The target was ribonuclease VapC9 from Archaeoglobus fulgidus.

Target sequence: MEADRGRNNKVRCAVVDTNVLMYVYLNKADVVGQLREFGFSRFLITASVKRELEKLEMSLRGKEKVAARFALKLLEHFEVVETESEGDPSLIEAAEKYGCILITNDKELKRKAKQRGIPVGYLKEDKRVFVELLD

Starting binder sequence: NSDFKLMRDLMEFFKEEAQEKWNELKDLGDKKADKIFKDVNKSRGEFKKKAKALEAKDDEESLKQVRKLQSQSIVVESNAVDGLQDIIEEN

Modelled complex:
């Protein structure tokens, strides 16, 4: 009973918007640690958004460049997935395909994810992760 | 454990960033930069000593304490990098 038959998913995943990862440095927030406390142990990023961050890092300066470098270091520990779409749409595509929560502070991206029944989370007050309940 | 590997990689990331920024500043004689770099090096020594003792016990509770120390160290390191970057931008 408790082996495989009594349980469904034991591993939960999160797709994390790279802007949120940059805020870990800029805002001194342990986003990944908080997500683990919520029970998320797989972290995903799309190849498209990772490539965009790599290009952005090359053009940034100062603290924002450090933040982008830091986010890229975090992404070395994420699963990189391919998508048909690019940019922000690729994050929704990946979250839907793999059944993950989407972590983003972008209001439009949150709205689109909710319309598709994708659970969302965000960084409140520069440090604290909130996960929205689905009805 | 992949979580410990992540935390070590982040600590090494900040160590490398702080060293790079210190190298840009060390010949200017800036007392704030000197203090930041000395303080972060002291924090690294304290972390290494405490973590080594806890890792030698190798029980679940000691390893959780190492994880908390890593998290605290990352904040200290991040603040050091931020402070050194501020000084670079002032000069």
């Amino acid at each position: 009973m408790e082996a495989d038959r009594g349980r469904n998913n034991k591993v939960r995943c999160a797709v994390v918007d790279t802007n949120v990862l940059m805020y870990v440095y800029l805002n001194k927030a342990d986003v990944v640690g908080q997500l683990r406390e919520f029970g998320f142990s797989r972290f995903l990023i799309t190849a498209s958004v990772k490539r965009e961050l790599e290009k952005l890092e090359m053009s940034l300066r100062g603290k924002e460049k450090v933040a982008a470098r830091f986010a890229l270091k975090l992404l070395e520990h994420f699963e990189v997935v391919e998508t048909e779409s690019e940019g922000d749409p690729s994050l929704i595509e990946a979250a839907e395909k793999y059944g993950c929560i989407l972590i983003t502070n972008d209001k439009e991206l949150k709205r689109k994810a909710k319309q598709r029944g994708i659970p969302v989370g965000y960084l409140k007050e520069d440090k604290r992760v909130f996960v929205e309940l689905l009805d | 454990n992949s979580d410990f590997k992540l935390m070590r990689d982040l600590m090494e990331f900040f160590k490398e960033e702080a060293q790079e920024k210190w190298n840009e500043l060390k010949d200017l004689g800036d007392k704030k930069a000197d203090k930041i770099f000395k303080d972060v090096n002291k924090s690294r020594g304290e972390f290494k000593k405490k973590a080594k003792a806890l890792e030698a016990k190798d029980d679940e509770e000691s390893l959780k304490q190492v994880r908390k120390l890593q998290s605290q160290s990352i904040v200290v390191e991040s603040n050091a990098v931020d402070g050194l970057q501020d000084i670079i931008e002032e000069n």

All structures and outcomes below were computational predictions, not laboratory measurements.

## Variant 1: N79W and D82E

In helix 3 of the starting binder, the first reference, N79 grazed target K28, and D82 formed a salt bridge with target K63. With N79W and D82E, the design ranked far worse. W79 found no stable partner, while E82 hydrogen-bonded to target Y25 but lost the salt bridge. The longer acid may have placed its charge less well, although the mutations were not separated.

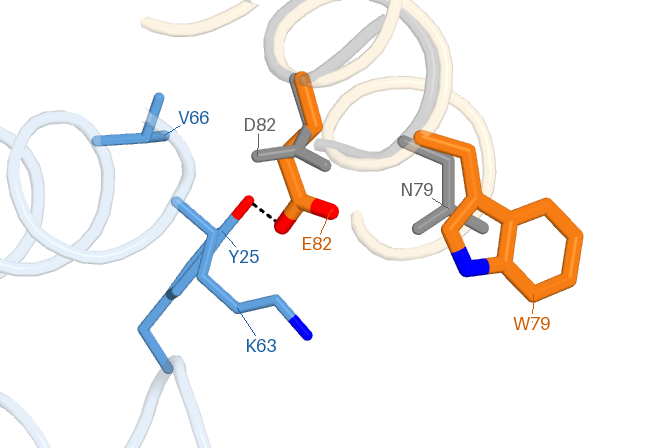
D82E and N79W near target Y25, K63 and V66, with the old binder overlaid on the new pose (old side chains gray, new orange, target residues blue). Only one of the repeated predictions is pictured each time, with dashes for its possible hydrogen bonds; the description keeps to bonds found in a majority of the models.

## Variant 2: F13M and E89T

Binder F13, in helix 1, lay against target R69, F70 and K73, while E89 only brushed target G62 and K63. The predicted effect of F13M with E89T was negative. M13 kept the same neighbors, T89 made no lasting contact, and binder E20 lost its salt bridge to target R69. A flexible methionine may have fitted beside target F70 less well than an aromatic ring.

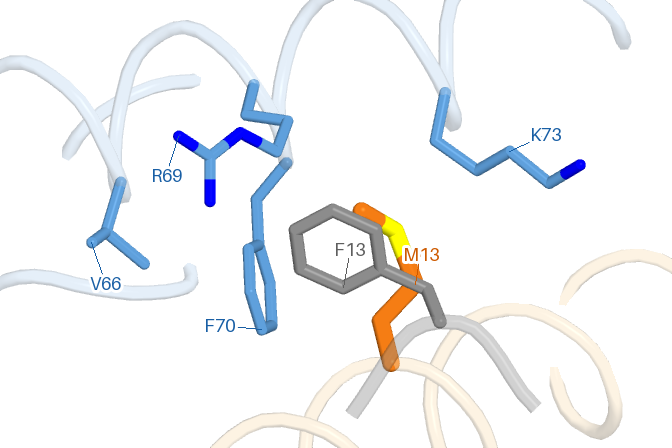
F13M beside target V66, R69, F70 and K73.

## Variant 3: D86Y and E89Q

D86Y and E89Q removed acids late in helix 3, where D86 paired with target K63 and E89 was marginal. Predicted affinity decreased. Y86 had no steady contact and Q89 stayed peripheral, making the lost charge pairing a likely cause.

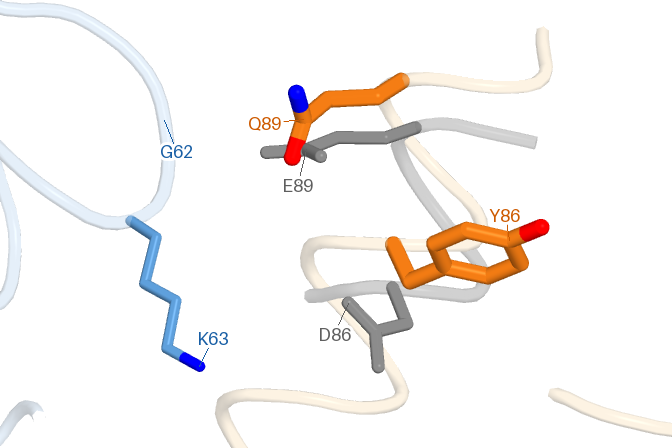
D86Y and E89Q near target G62 and K63.

## Variant 4: N79K and Q85L

N79K altered the residue grazing target K28, and Q85L altered a helix 3 residue resting on target G62 and K63. This variant ranked slightly better and became the reference. K79 remained marginal, whereas L85 also reached target V66, as did binder F13 and V81. Added nonpolar packing might have helped, but neither mutation could be credited alone.

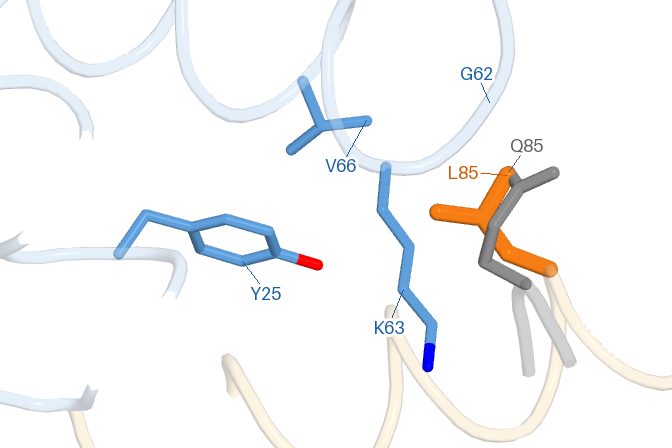
Q85L with target Y25, G62, K63 and V66.

## Variant 5: E17M

E17M replaced a helix 1 glutamate that formed a salt bridge with target R69. The mutation was predicted to be damaging. M17 settled against target V66, which binder F13 and V81 no longer touched. This nonpolar contact apparently did not make up for the lost salt bridge.

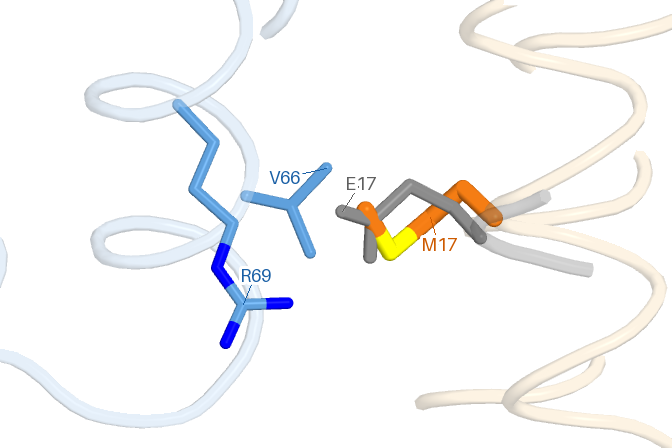
E17M near target V66 and R69.

## Variant 6: L85Q

Binder L85, which contacted target G62, K63 and V66, was returned to glutamine. The reversal was predicted to be tolerated, with little change in rank, and the reference kept L85. Packing against target V66 receded, and binder D82 traded its hydrogen bond to target Y25 for a salt bridge to K63. Leucine itself therefore seemed to add little.

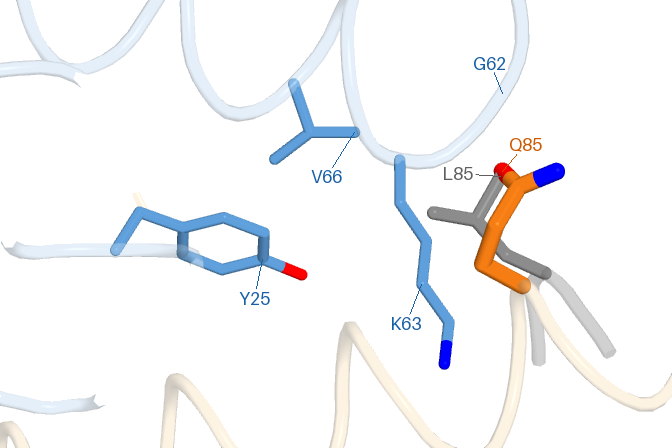
L85Q with target Y25, G62, K63 and V66.

## Variant 7: D9S and D82Y

Binder D9, in helix 1, hydrogen-bonded to target H77 near the like-charged E76. In this reference, D82 hydrogen-bonded to target Y25, formed a salt bridge with K28 and touched K63. Combining D9S and D82Y decreased predicted affinity. S9 retained its hydrogen bond, and Y82 spread over target Y25, L26, K63 and V66, but binder S78 lost packing against target Y25 and K28. The ring probably could not replace the aspartate's polar interactions.

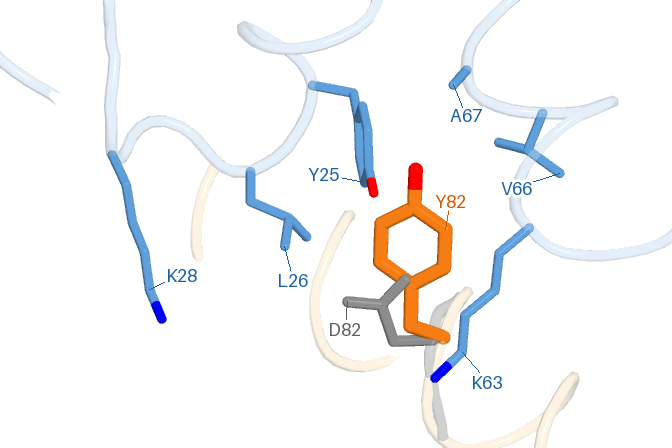
D82Y among target Y25, L26, K28, K63, V66 and A67.

## Variant 8: F13N and D82W

F13N made a polar residue of the ring covering target V66, R69, F70 and K73, while D82W enlarged the residue between target Y25, K28 and K63. The predicted effect was strongly negative. The binder could not be placed reliably, so new contacts were unknown. Losing both aromatic packing and a charge pair was a plausible cause.

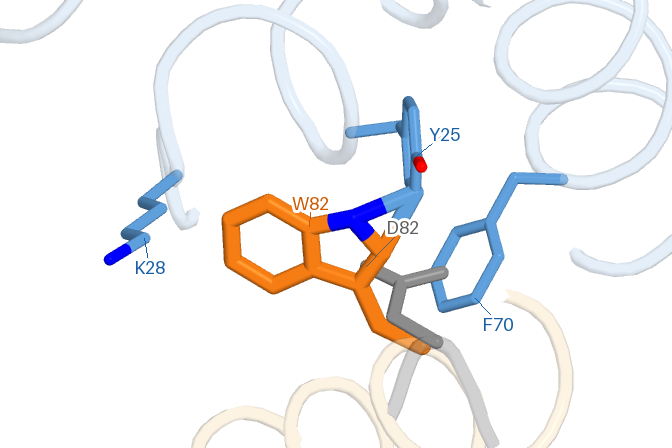
D82W near target Y25, K28 and F70, with the old binder overlaid on the new pose.

## Variant 9: D82V

D82V alone replaced the aspartate that bonded to target Y25 and K28. The variant ranked worse. V82 touched only target K63, and binder S78 again lost packing. This suggested that the short, charged side chain mattered, consistent with the earlier replacements at this position.

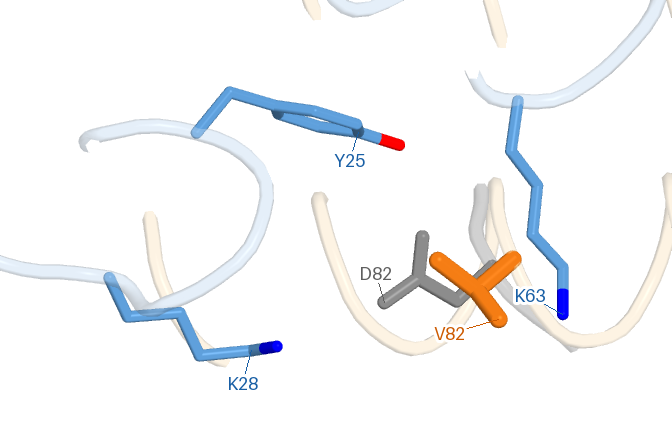
D82V beside target Y25, K28 and K63.

## Variant 10: F13E and F14W

F13E put an acid in place of the ring lying across target V66, R69, F70 and K73, and F14W enlarged its neighbor, which contacted target Y25 and F70. Predicted affinity decreased sharply, and no dependable binding arrangement emerged. Despite nearby positive charges, this patch may have needed nonpolar cover, or tryptophan may have been too bulky.

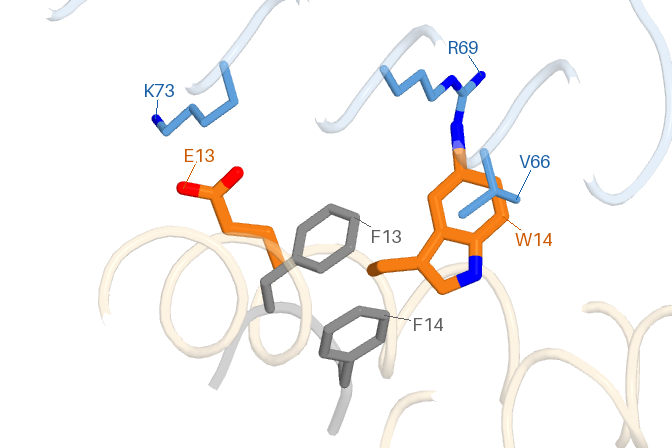
F13E and F14W near target V66, R69 and K73, with the old binder overlaid on the new pose.

## Variant 11: D82Y and L85D

D82Y removed the acid engaging target Y25 and K28, while L85D introduced one where leucine met target G62, K63 and V66. The pair was predicted to be severely damaging, and the binder's position was uncertain. A charge beside nonpolar target V66 may have compounded the loss of binder D82.

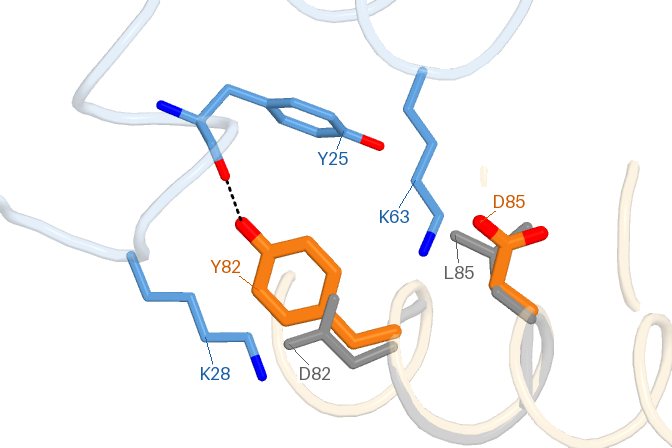
D82Y and L85D near target Y25, K28 and K63, with the old binder overlaid on the new pose.

## Variant 12: L6H

L6H changed a helix 1 leucine that leaned on target H77. It was predicted to be advantageous and was carried into the reference. H6 kept that partner. In helix 3, binder S71 gained a hydrogen bond to target D30, and binder I74 reached target D30 and F70, although F13 and L85 withdrew from target V66. The local contacts did not explain the gain, which might have reflected a shift of the whole binder.

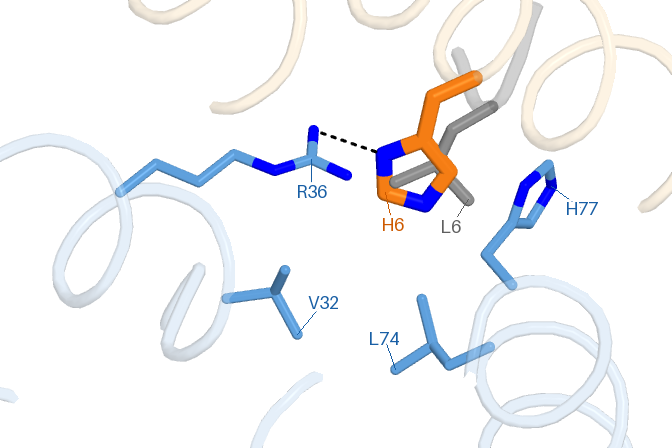
L6H with target V32, R36, L74 and H77.

## Variant 13: H6L and F14I

H6L restored leucine opposite target H77, and F14I shrank the residue touching target Y25 and F70. Predicted affinity increased, and this variant became the reference. L6 now contacted target V32, L74 and H77, I14 retained only target Y25, and binder L10 gained target K73. The design differed from variant 4 only by F14I, suggesting that the smaller hydrophobic residue let helix 1 seat better.

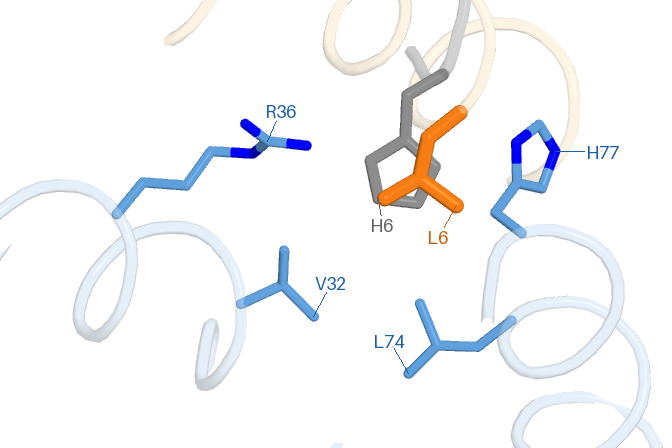
H6L with target V32, R36, L74 and H77.

## Variant 14: K5L and I14K

Binder K5 rested against target H77, and I14 against target Y25. After K5L and I14K, the design ranked far worse and had no reliable placement. Burying a lysine beside the target's aromatic residues was a likely penalty, though K5L could also have contributed.

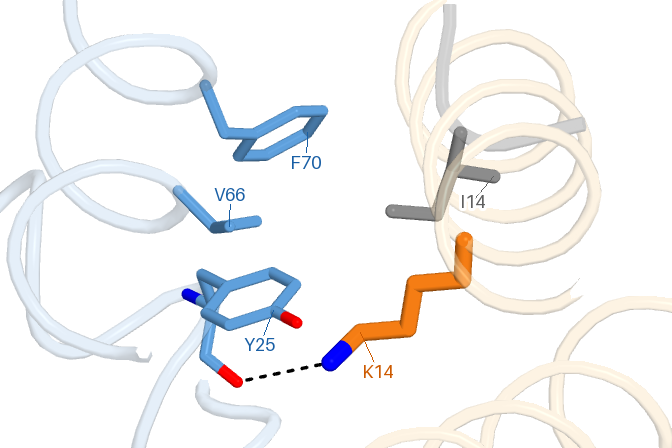
I14K near target Y25, V66 and F70.

## Variant 15: S2P and Q72D

Binder S2, at the start of helix 1, skimmed target R36 and H77, while Q72 in helix 3 had no persistent contact. S2P with Q72D left predicted affinity essentially unchanged, and the reference was retained. Neither new residue engaged the target steadily, which probably explained the tolerance.

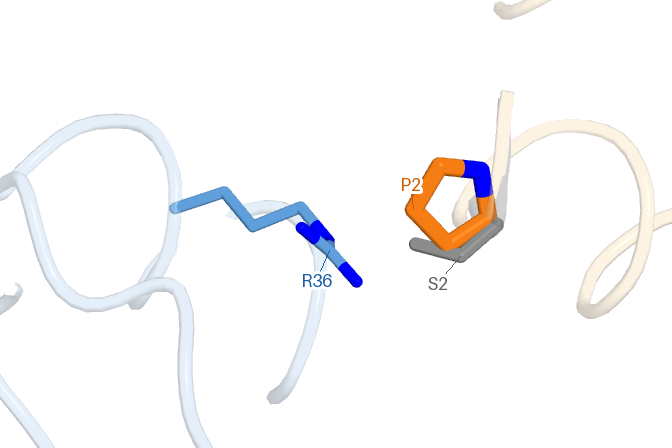
S2P near target R36.

## Final design and target preferences

Variant 13 was the best design. It carried F14I, N79K and Q85L, ranked far better than the start, and had a confidently predicted interface.

Final binder sequence: NSDFKLMRDLMEFIKEEAQEKWNELKDLGDKKADKIFKDVNKSRGEFKKKAKALEAKDDEESLKQVRKLQSQSIVVESKAVDGLLDIIEEN

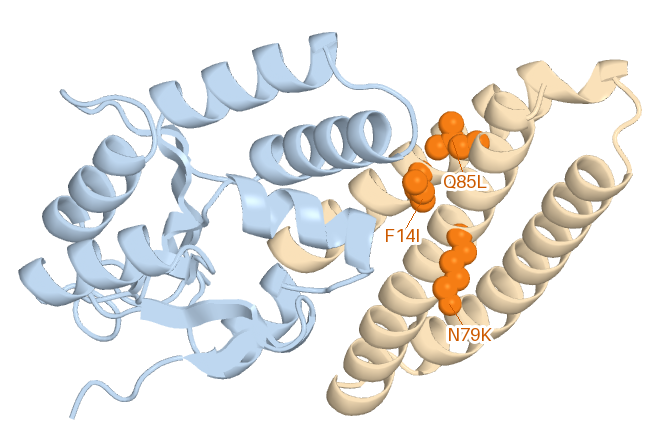
The final complex, with the target pale blue, the binder pale orange and side chains that differ from the start as orange spheres.

On binder helix 1, the predictions favored a hydrophobic stripe: L6 against target V32, L74 and H77, L10 and aromatic F13 around target F70, and a medium-sized nonpolar residue at position 14 against target Y25. Histidine was also accepted at position 6. Acids flanked this stripe, with E17 pairing with target R69 and the unmutated D3 with target R36.

On helix 3, they favored aspartate at position 82 for target Y25 and K28, and an acid at position 86 for target K63. Position 85 accepted leucine or glutamine. Binder I74, V75, S78 and V81 added packing, and binder R67 paired with target D30, but none of these was varied.

The predictions disfavored exchanging salt-bridging acids for nonpolar or aromatic residues. Variants with polar or charged residues at binder positions 13 or 14, or aspartate at 85, fared especially poorly, although each carried a second mutation.